# Designing a minibinder for an SDR family oxidoreductase

The target is an SDR family NAD(P)-dependent oxidoreductase from Pseudomonadota, possibly just one domain of it.

Target sequence: MNSNHSSLAEQHAVVTGGGSGIGAAIAEALLRVGARVTLMGRNAERLEMQREKCHTLGDVASITVDVTQEESVAKAFSKAGAVDILINNAGQAQAAPFTHTDMTLWQRMLDVNLTGVFLGTRAVLPGMLERKNGRIVNVASTAGQIGYAYVAAYCAAKHGVIGLTRSLALEVATKGITVNAVCPGYTET

Starting binder: IRFIRYYLDKNGELKFREKEVEVDDDDEDEDVAAVVLFNFLNDDDDDEDDEEVIRRLRRRLRSR

Backbone model:
């Protein structure tokens, strides 16, 4: 990868949650250094707007996916083809006092923020193992390292992402694959 | 922004490093993107300081 340390030419990256925010910024950055990028997310209109915004930067496509649904993930990654770089960025936070955090809110936070990372990773990992080449970056949060009031389910899910990252990194380290995490802004609140 | 990187050391043992990267208040999304890019374009054998590499990547992304 570091042959000229300024290029990801011939690499295919998938960014989940790539239609807005951090995901959109990551997608643009990858395009600027030569990667082919597939944006994934639930909102087809937002994905297309982002694709149109950045199509002059490089080869970009969009594919609709619900990262919480196994069949949706399988279909989306089948369409995307071989993936060299996976950015698991799709996520959402929803707040409530703990005594008002019902099972629906609890499960939603786990599904989107944690299960979605698992499903996306499981979709790409067999191919990465076969090619002995892959890069996975999980966009977690400072909520994956410390606690914040009123977002217990979100914090639990993000701590789970860090655990998943550590476990999988150990499992695949000698096989040409890296699994890393970024924890955005403690000062963002 | 904290970055957790897993790498193999000289002995083939898996290690990790947590690094806090100072955020430019003007555009946190671009700062996160630069850190992610650093993960792909830099390796442990590079002689350059991590903060300087990330700063250079930020400038590259902003010039476009």
């Amino acid at each position: 990868m570091n042959s000229n340390h300024s290029s990801l030419a011939e690499q295919h990256a998938v960014v989940t949650g790539g239609g807005s925010g951090i995901g959109a910024a990551i997608a643009e950055a990858l395009l600027r250094v030569g990667a082919r990028v597939t944006l994934m997310g639930r909102n087809a209109e937002r994905l297309e707007m982002q694709r149109e915004k950045c199509h002059t930067l490089g080869d970009v496509a969009s594919i609709t996916v619900d990262v919480t649904q196994e069949e949706s993930v399988a279909k989306a990654f089948s369409k995307a083809g071989a993936v060299d770089i996976l950015i698991n960025n799709a996520g959402q936070a929803q707040a409530a006092p703990f005594t008002h955090t019902d099972m629906t809110l609890w499960q939603r936070m786990l599904d989107v923020n944690l299960t979605g990372v698992f499903l996306g990773t499981r979709a790409v990992l067999p191919g990465m193992l076969e090619r002995k080449n892959g890069r996975i970056v999980n966009v977690a949060s400072t909520a994956g390292q410390i606690g914040y009031a009123y977002v217990a389910a979100y914090c639990a899910a993000k701590h789970g992402v860090i655990g998943l990252t550590r476990s999988l990194a150990l499992e695949v380290a000698t096989k040409g694959i890296t699994v890393n995490a970024v924890c955005p802004g403690y000062t963002e609140t | 922004i904290r970055f957790i990187r897993y790498y193999l050391d000289k002995n083939g043992e898996l290690k990790f490093r947590e690094k806090e990267v100072e955020v430019d208040d003007d555009d946190e999304d671009e700062d996160v993107a630069a850190v992610v890019l650093f993960n792909f374009l830099n390796d442990d054998d590079d002689d350059e300081d991590d903060e300087e590499v990330i700063r250079r990547l930020r400038r590259r992304l902003r010039s476009r």

All the structures here, and all the gains, losses and ties, are computed rather than measured.

1. For the L41->Y + R64->Q variant, we'd expect stronger binding than the starting design's. At the binder's tail, R64 puts a positive charge beside the target's R32. Glutamine removes that charge, keeps the packing and adds a backbone hydrogen bond. In the first helix, Y41 gives up leucine's contacts with target S6, S7, L8 and V33. Relief of charge repulsion is a plausible reason for the gain, though neither change is tested alone. Both carry forward.

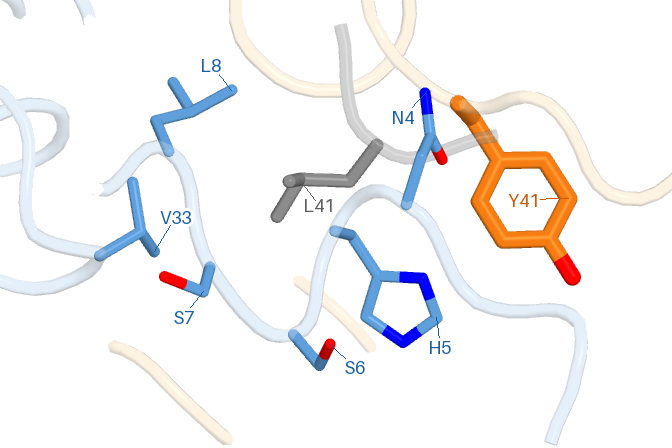
L41->Y beside target H5, S6, S7, L8 and V33, with the old side chain in gray, the new one in orange and target residues in blue. Throughout, dashed lines are the polar contacts of just the one model drawn; only those that persist from model to model count as bonds in the text.

2. The predicted binding call for L14->F + D43->N is no real change. Position 14, on the binder's second strand, rests against target L170 and A173, and the larger phenylalanine also reaches A169. Loop position 43 has no steady contact with either side chain. The extra hydrophobic bulk seems to buy little, and neither change is kept.

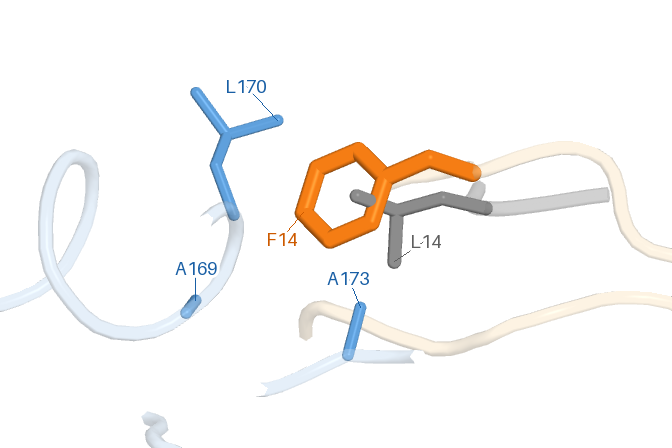
L14->F with target A169, L170 and A173.

3. Next comes E18->I + F40->N, and the computed verdict is strongly detrimental. The binder no longer has a reliable pose, so we can only look at what is removed. E18, on the second strand, offers a salt bridge to target R166 and a hydrogen bond to Q145. F40, in the first helix, sits among target L8, L30, I85, I87, R135 and V137. A small polar asparagine probably suits that largely greasy pocket poorly, but either change could contribute.

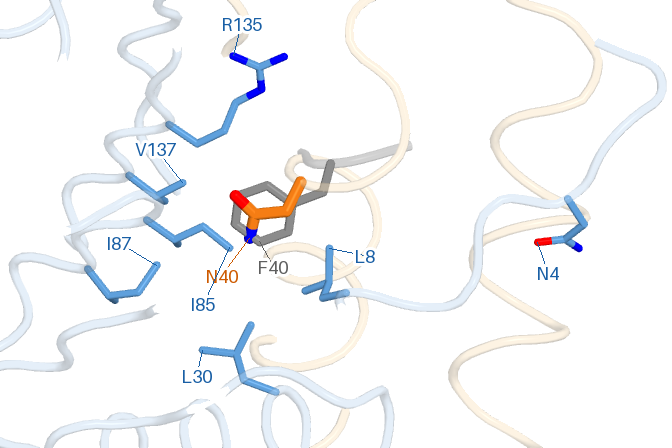
F40->N with target L8, L30, I85, I87, R135 and V137.

4. With E30->K + L37->N + F40->R, predicted binding worsens sharply. All three lie in the binder's first helix, and again no dependable pose emerges. E30 only grazes the target, but L37 covers target A29, L30 and V33, and F40 fills the neighboring pocket. Putting a polar group and a charge on this hydrophobic face is the likely problem, since both are costly to bury.

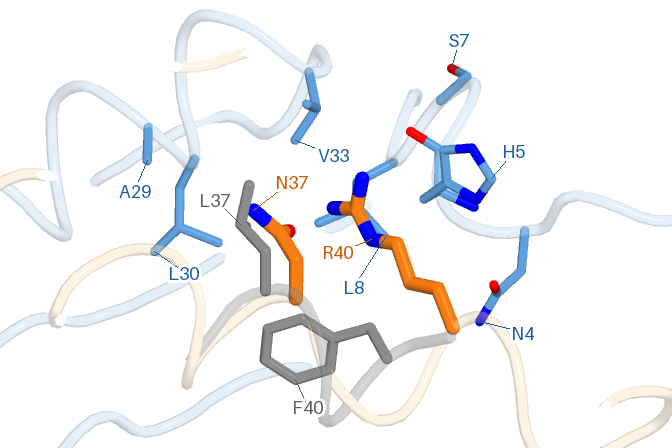
F40->R and L37->N, overlaid on the earlier design's pose, near target L8, A29, L30 and V33.

5. The F3->Q + L14->V variant is predicted to bind about as well as the best design so far. Position 3, on the first strand, only brushes target A181 with either side chain. The shorter V14 keeps target A173 but loses L170. Position 14 now appears to tolerate both larger and smaller hydrophobic residues. The design stays as it is.

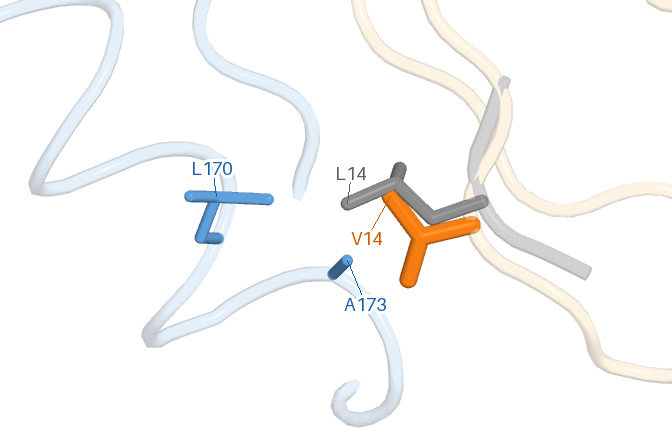
L14->V next to target L170 and A173.

6. For I1->V + E28->Y, we'd expect much stronger binding than the best design so far offers. Both positions start with only glancing contact around target P184. Now V1, at the tip of the first strand, packs against that proline. So does Y28 in the first helix, which also hydrogen-bonds to the backbone of target G185. Tyrosine's ring and polar hydroxyl plausibly suit this loop well, though the credit belongs to the pair. Both changes stay.

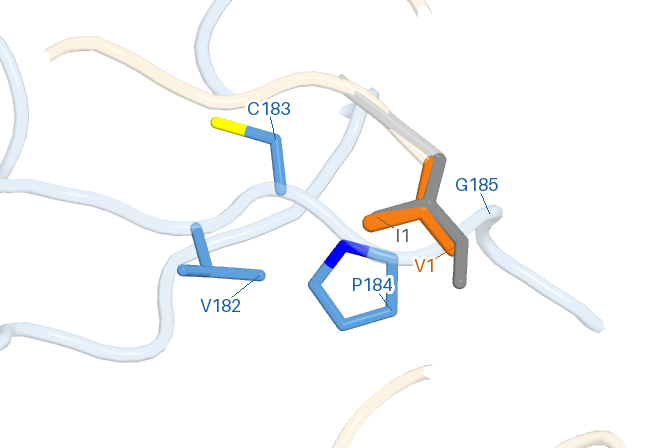
I1->V alongside target V182, C183, P184 and G185.

7. The computed call for F3->W + Y41->N is a large loss. Tryptophan skims target A181 and V182 just as phenylalanine does, while N41 loses tyrosine's faint contact with target S6 and V33. Such small differences don't explain the drop. Asparagine's weak preference for helices, or trouble fitting the bulky tryptophan, might play a part.

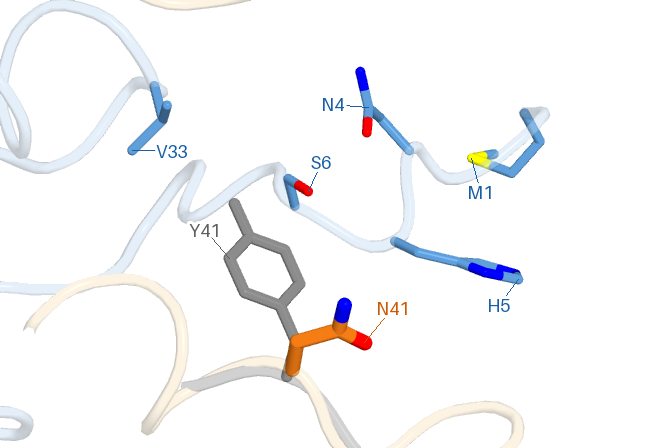
Y41->N near target M1, N4, H5, S6 and V33.

8. D31->V is tried alone, and the predicted verdict is detrimental. Neither side chain holds a contact with the target, and other contacts shift in both directions, so the interface gives no clear explanation. Position 31 is early in the first helix, where a negative charge is often stabilizing and a branched valine less welcome. The cost may lie within the binder itself.

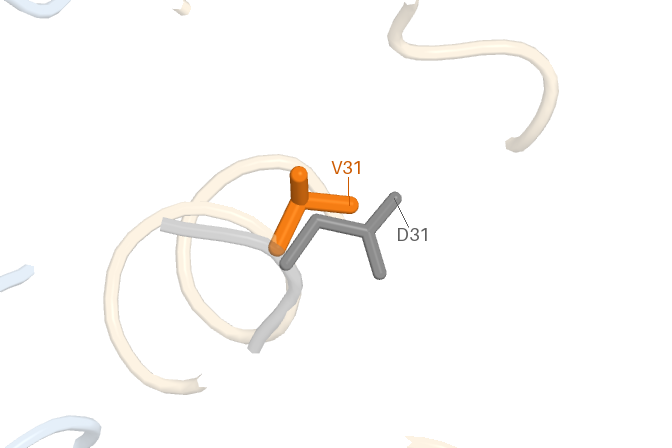
D31->V, with no target residue close enough to be drawn.

9. With E18->W + Y28->W + R60->Q, modelled binding falls steeply. W18 leans on target Q145 but cannot keep glutamate's salt bridge to R166. W28 still covers target P184 and adds packing on G185, yet loses the hydrogen bond to that glycine's backbone. In the second helix, Q60 lets go of target V33. Bigger rings may be a poor trade for well-placed polar bonds, although the three effects can't be separated.

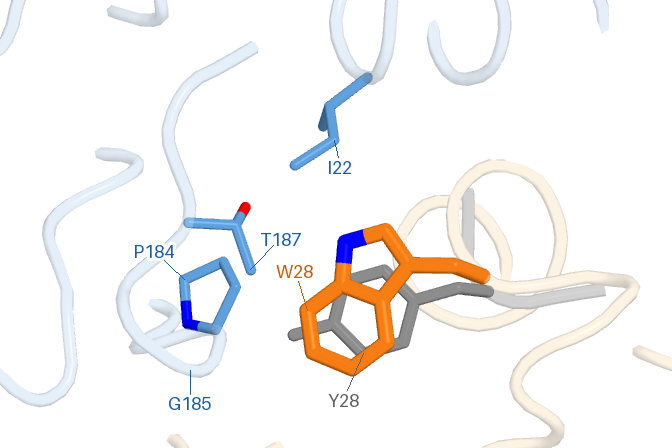
Y28->W with target I22, P184, G185 and T187.

10. The V36->L + N39->L variant is predicted to bind far worse. Both changes are in the first helix, facing the target's strands. L36 keeps target I26 but swaps V182 for V137. L39 leaves asparagine's partners, target V137 and N180, for I85, R135 and a backbone hydrogen bond with T178. The whole binder shifts, and its I4 loses target I162 and A181. That suggests the two leucines together don't fit the original seat.

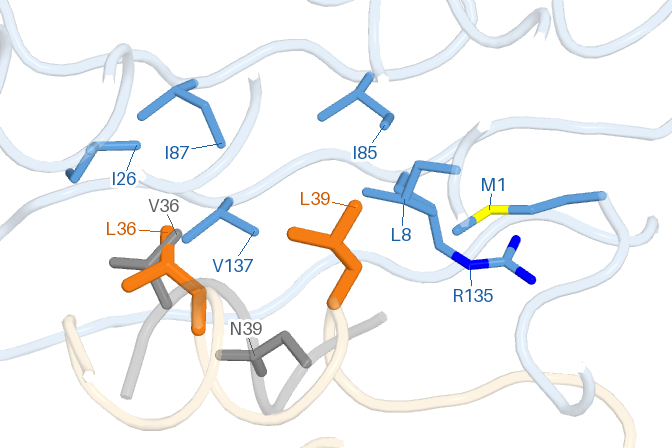
N39->L and V36->L among target I26, I85, I87, R135 and V137.

11. For R2->Y + L14->V + N39->L, we'd expect stronger binding than with the best design so far. This time, with V36 in place, L39 packs on target V137 and N180, giving up asparagine's hydrogen bond but offering a more hydrophobic surface. That casts suspicion on L36, or the leucine pairing, in variant 10. On the first strand, Y2 keeps the backbone hydrogen bond to target C183 while losing arginine's packing on Q145. V14 holds target L170 and A173. No single change can claim the gain, and all three carry forward.

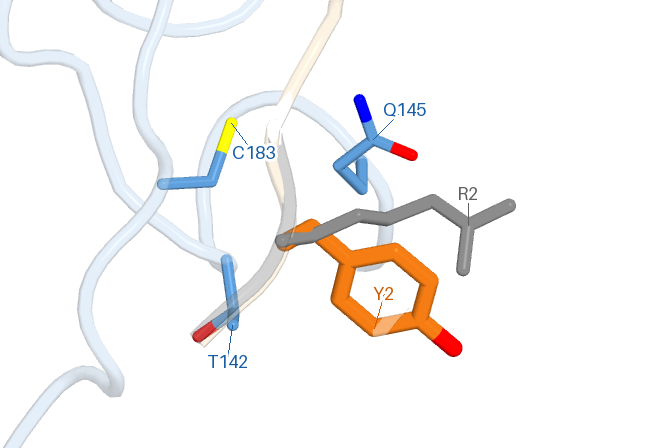
R2->Y beside target T142, Q145 and C183.

12. The predicted call for F40->I is a gain. Isoleucine keeps target I85 and R135, trades L30, I87 and V137 for L8, and adds a backbone hydrogen bond with R135. Nearby, binder N42 picks up target T178, and binder R60 bonds to the backbone of target H5. A smaller side chain that is still hydrophobic may let this end of the helix settle more comfortably, something the asparagine and arginine variants didn't achieve. I40 is kept.

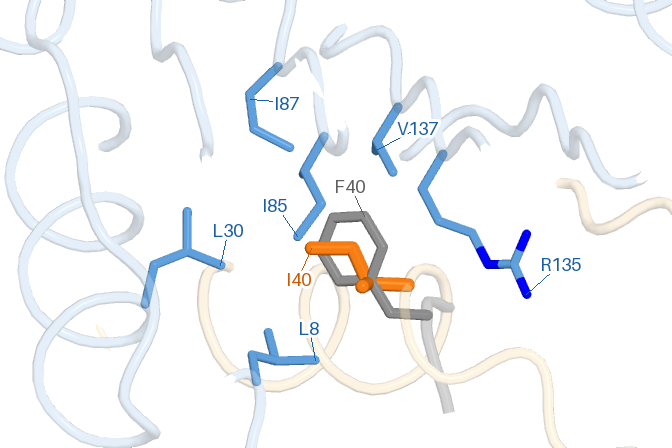
F40->I with target L8, L30, I85, I87, R135 and V137.

13. For Y2->I + V53->H, the computed verdict is inconsequential. I2 keeps the backbone hydrogen bond to target C183 and touches Q145, as Y2 does in the current model. In the second helix, H53 loses only a passing contact with target H5. The backbone pairing at position 2 seems to matter more than the ring. Neither change is adopted.

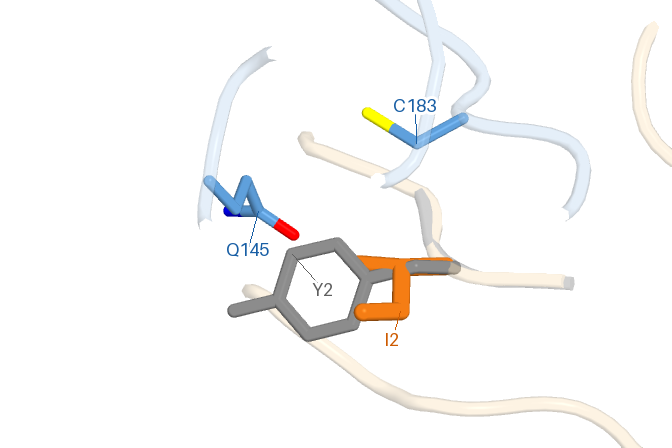
Y2->I next to target Q145 and C183.

14. With D29->K + A33->E, predicted binding worsens. Both sit where the binder's first helix lies along a target helix. K29 keeps target G21 but exchanges I22 for A25, and E33 keeps A25 but exchanges I26 for A29. Binder L37 also loses target A29 and L30. Long, charged side chains probably disturb a close fit that shorter ones allow.

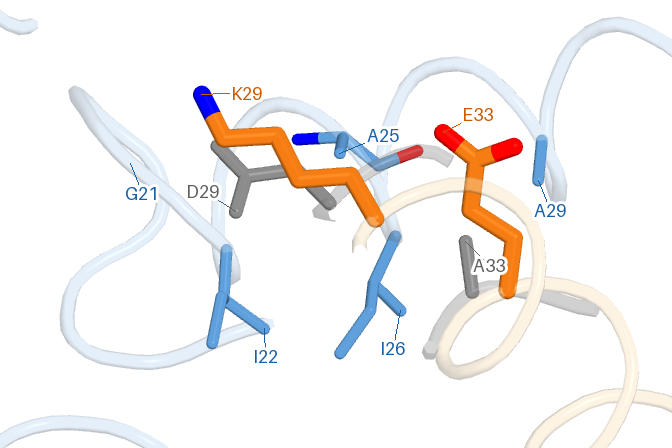
A33->E and D29->K along target G21, I22, A25, I26 and A29.

15. The I40->R + Y41->F variant is predicted to bind much worse. No trustworthy pose is found. Y41, which by now rests on target H5 and L8, loses only its hydroxyl. The more drastic change replaces I40 with a positive charge in a hydrophobic pocket bordered by target R135. Arginine is the likelier culprit, since every variant with a polar or charged residue at 40 loses its pose, though always alongside other changes.

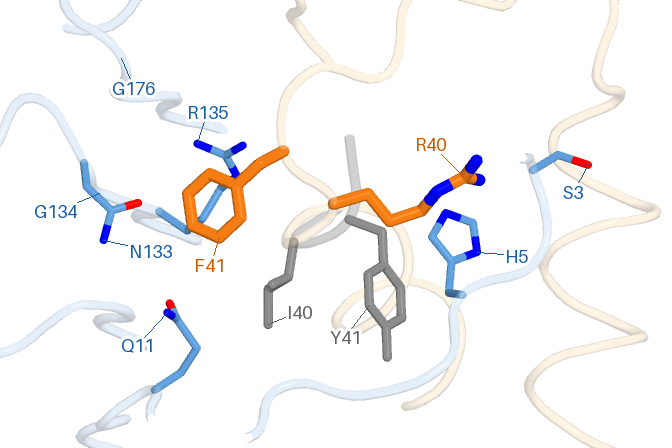
Y41->F and I40->R, overlaid on the earlier design's pose, near target H5, Q11, N133, G134 and R135.

16. For Y2->R + R60->E, we'd expect binding on par with the best design so far. R2 keeps the backbone pairing with target C183 and hydrogen-bonds to Q145. E60 gives up arginine's hydrogen bonds to the backbone of target H5 and S6, along with its packing on S6 and V33. Either those contacts are worth little or the two changes offset each other. Neither is kept.

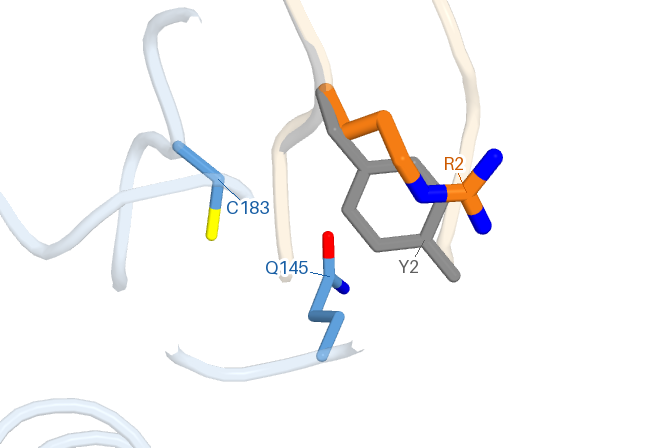
Y2->R with target Q145 and C183.

The best design overall is variant 12, which is predicted to bind far better than the start. It carries I1->V + R2->Y + L14->V + E28->Y + N39->L + F40->I + L41->Y + R64->Q, and its interface is modelled with confidence.

Final binder: VYFIRYYLDKNGEVKFREKEVEVDDDDYDEDVAAVVLFLIYNDDDDDEDDEEVIRRLRRRLRSQ

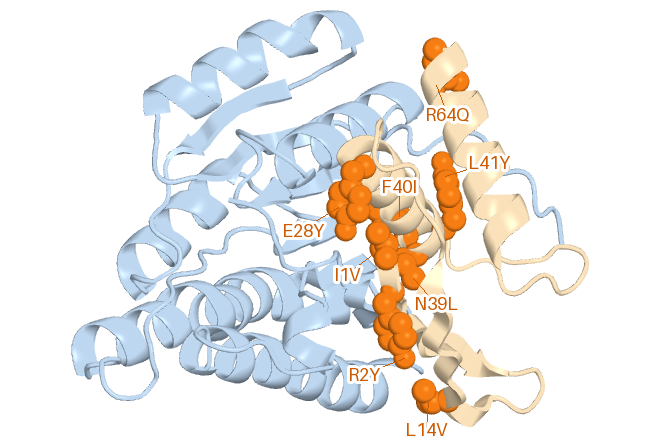
The final complex, with the target in pale blue, the binder in pale orange and side chains that differ from the start as orange spheres.

So what does this target want? The predictions favor a binder that pairs a strand with target N180 to C183 and lays a hydrophobic helix face beside it. Binder positions 2, 4 and 6 supply the backbone hydrogen bonds, and position 2 accepts tyrosine, isoleucine or arginine. Binder I4, Y6, L8 and a hydrophobic residue at 14 cover the target helix from I162 to A173, while E18 meets target R166 with a salt bridge.

On the binder's first helix, the predictions favor tyrosine at 28 against target P184 and G185, short side chains at 29 and 33, valine at 36, and leucine at 37 and 39. Position 40 does best with a hydrophobic residue, isoleucine ahead of phenylalanine. At the tail, a neutral residue next to target R32 looks preferable to a positive one.

The predictions argue against polar or charged residues at 37 and 40, long charged ones at 29 and 33, and leucines at both 36 and 39. They also favor keeping D31, even though it makes no steady contact with the target. Most of these preferences come from changes made in groups, with only those at 31 and 40 tested singly.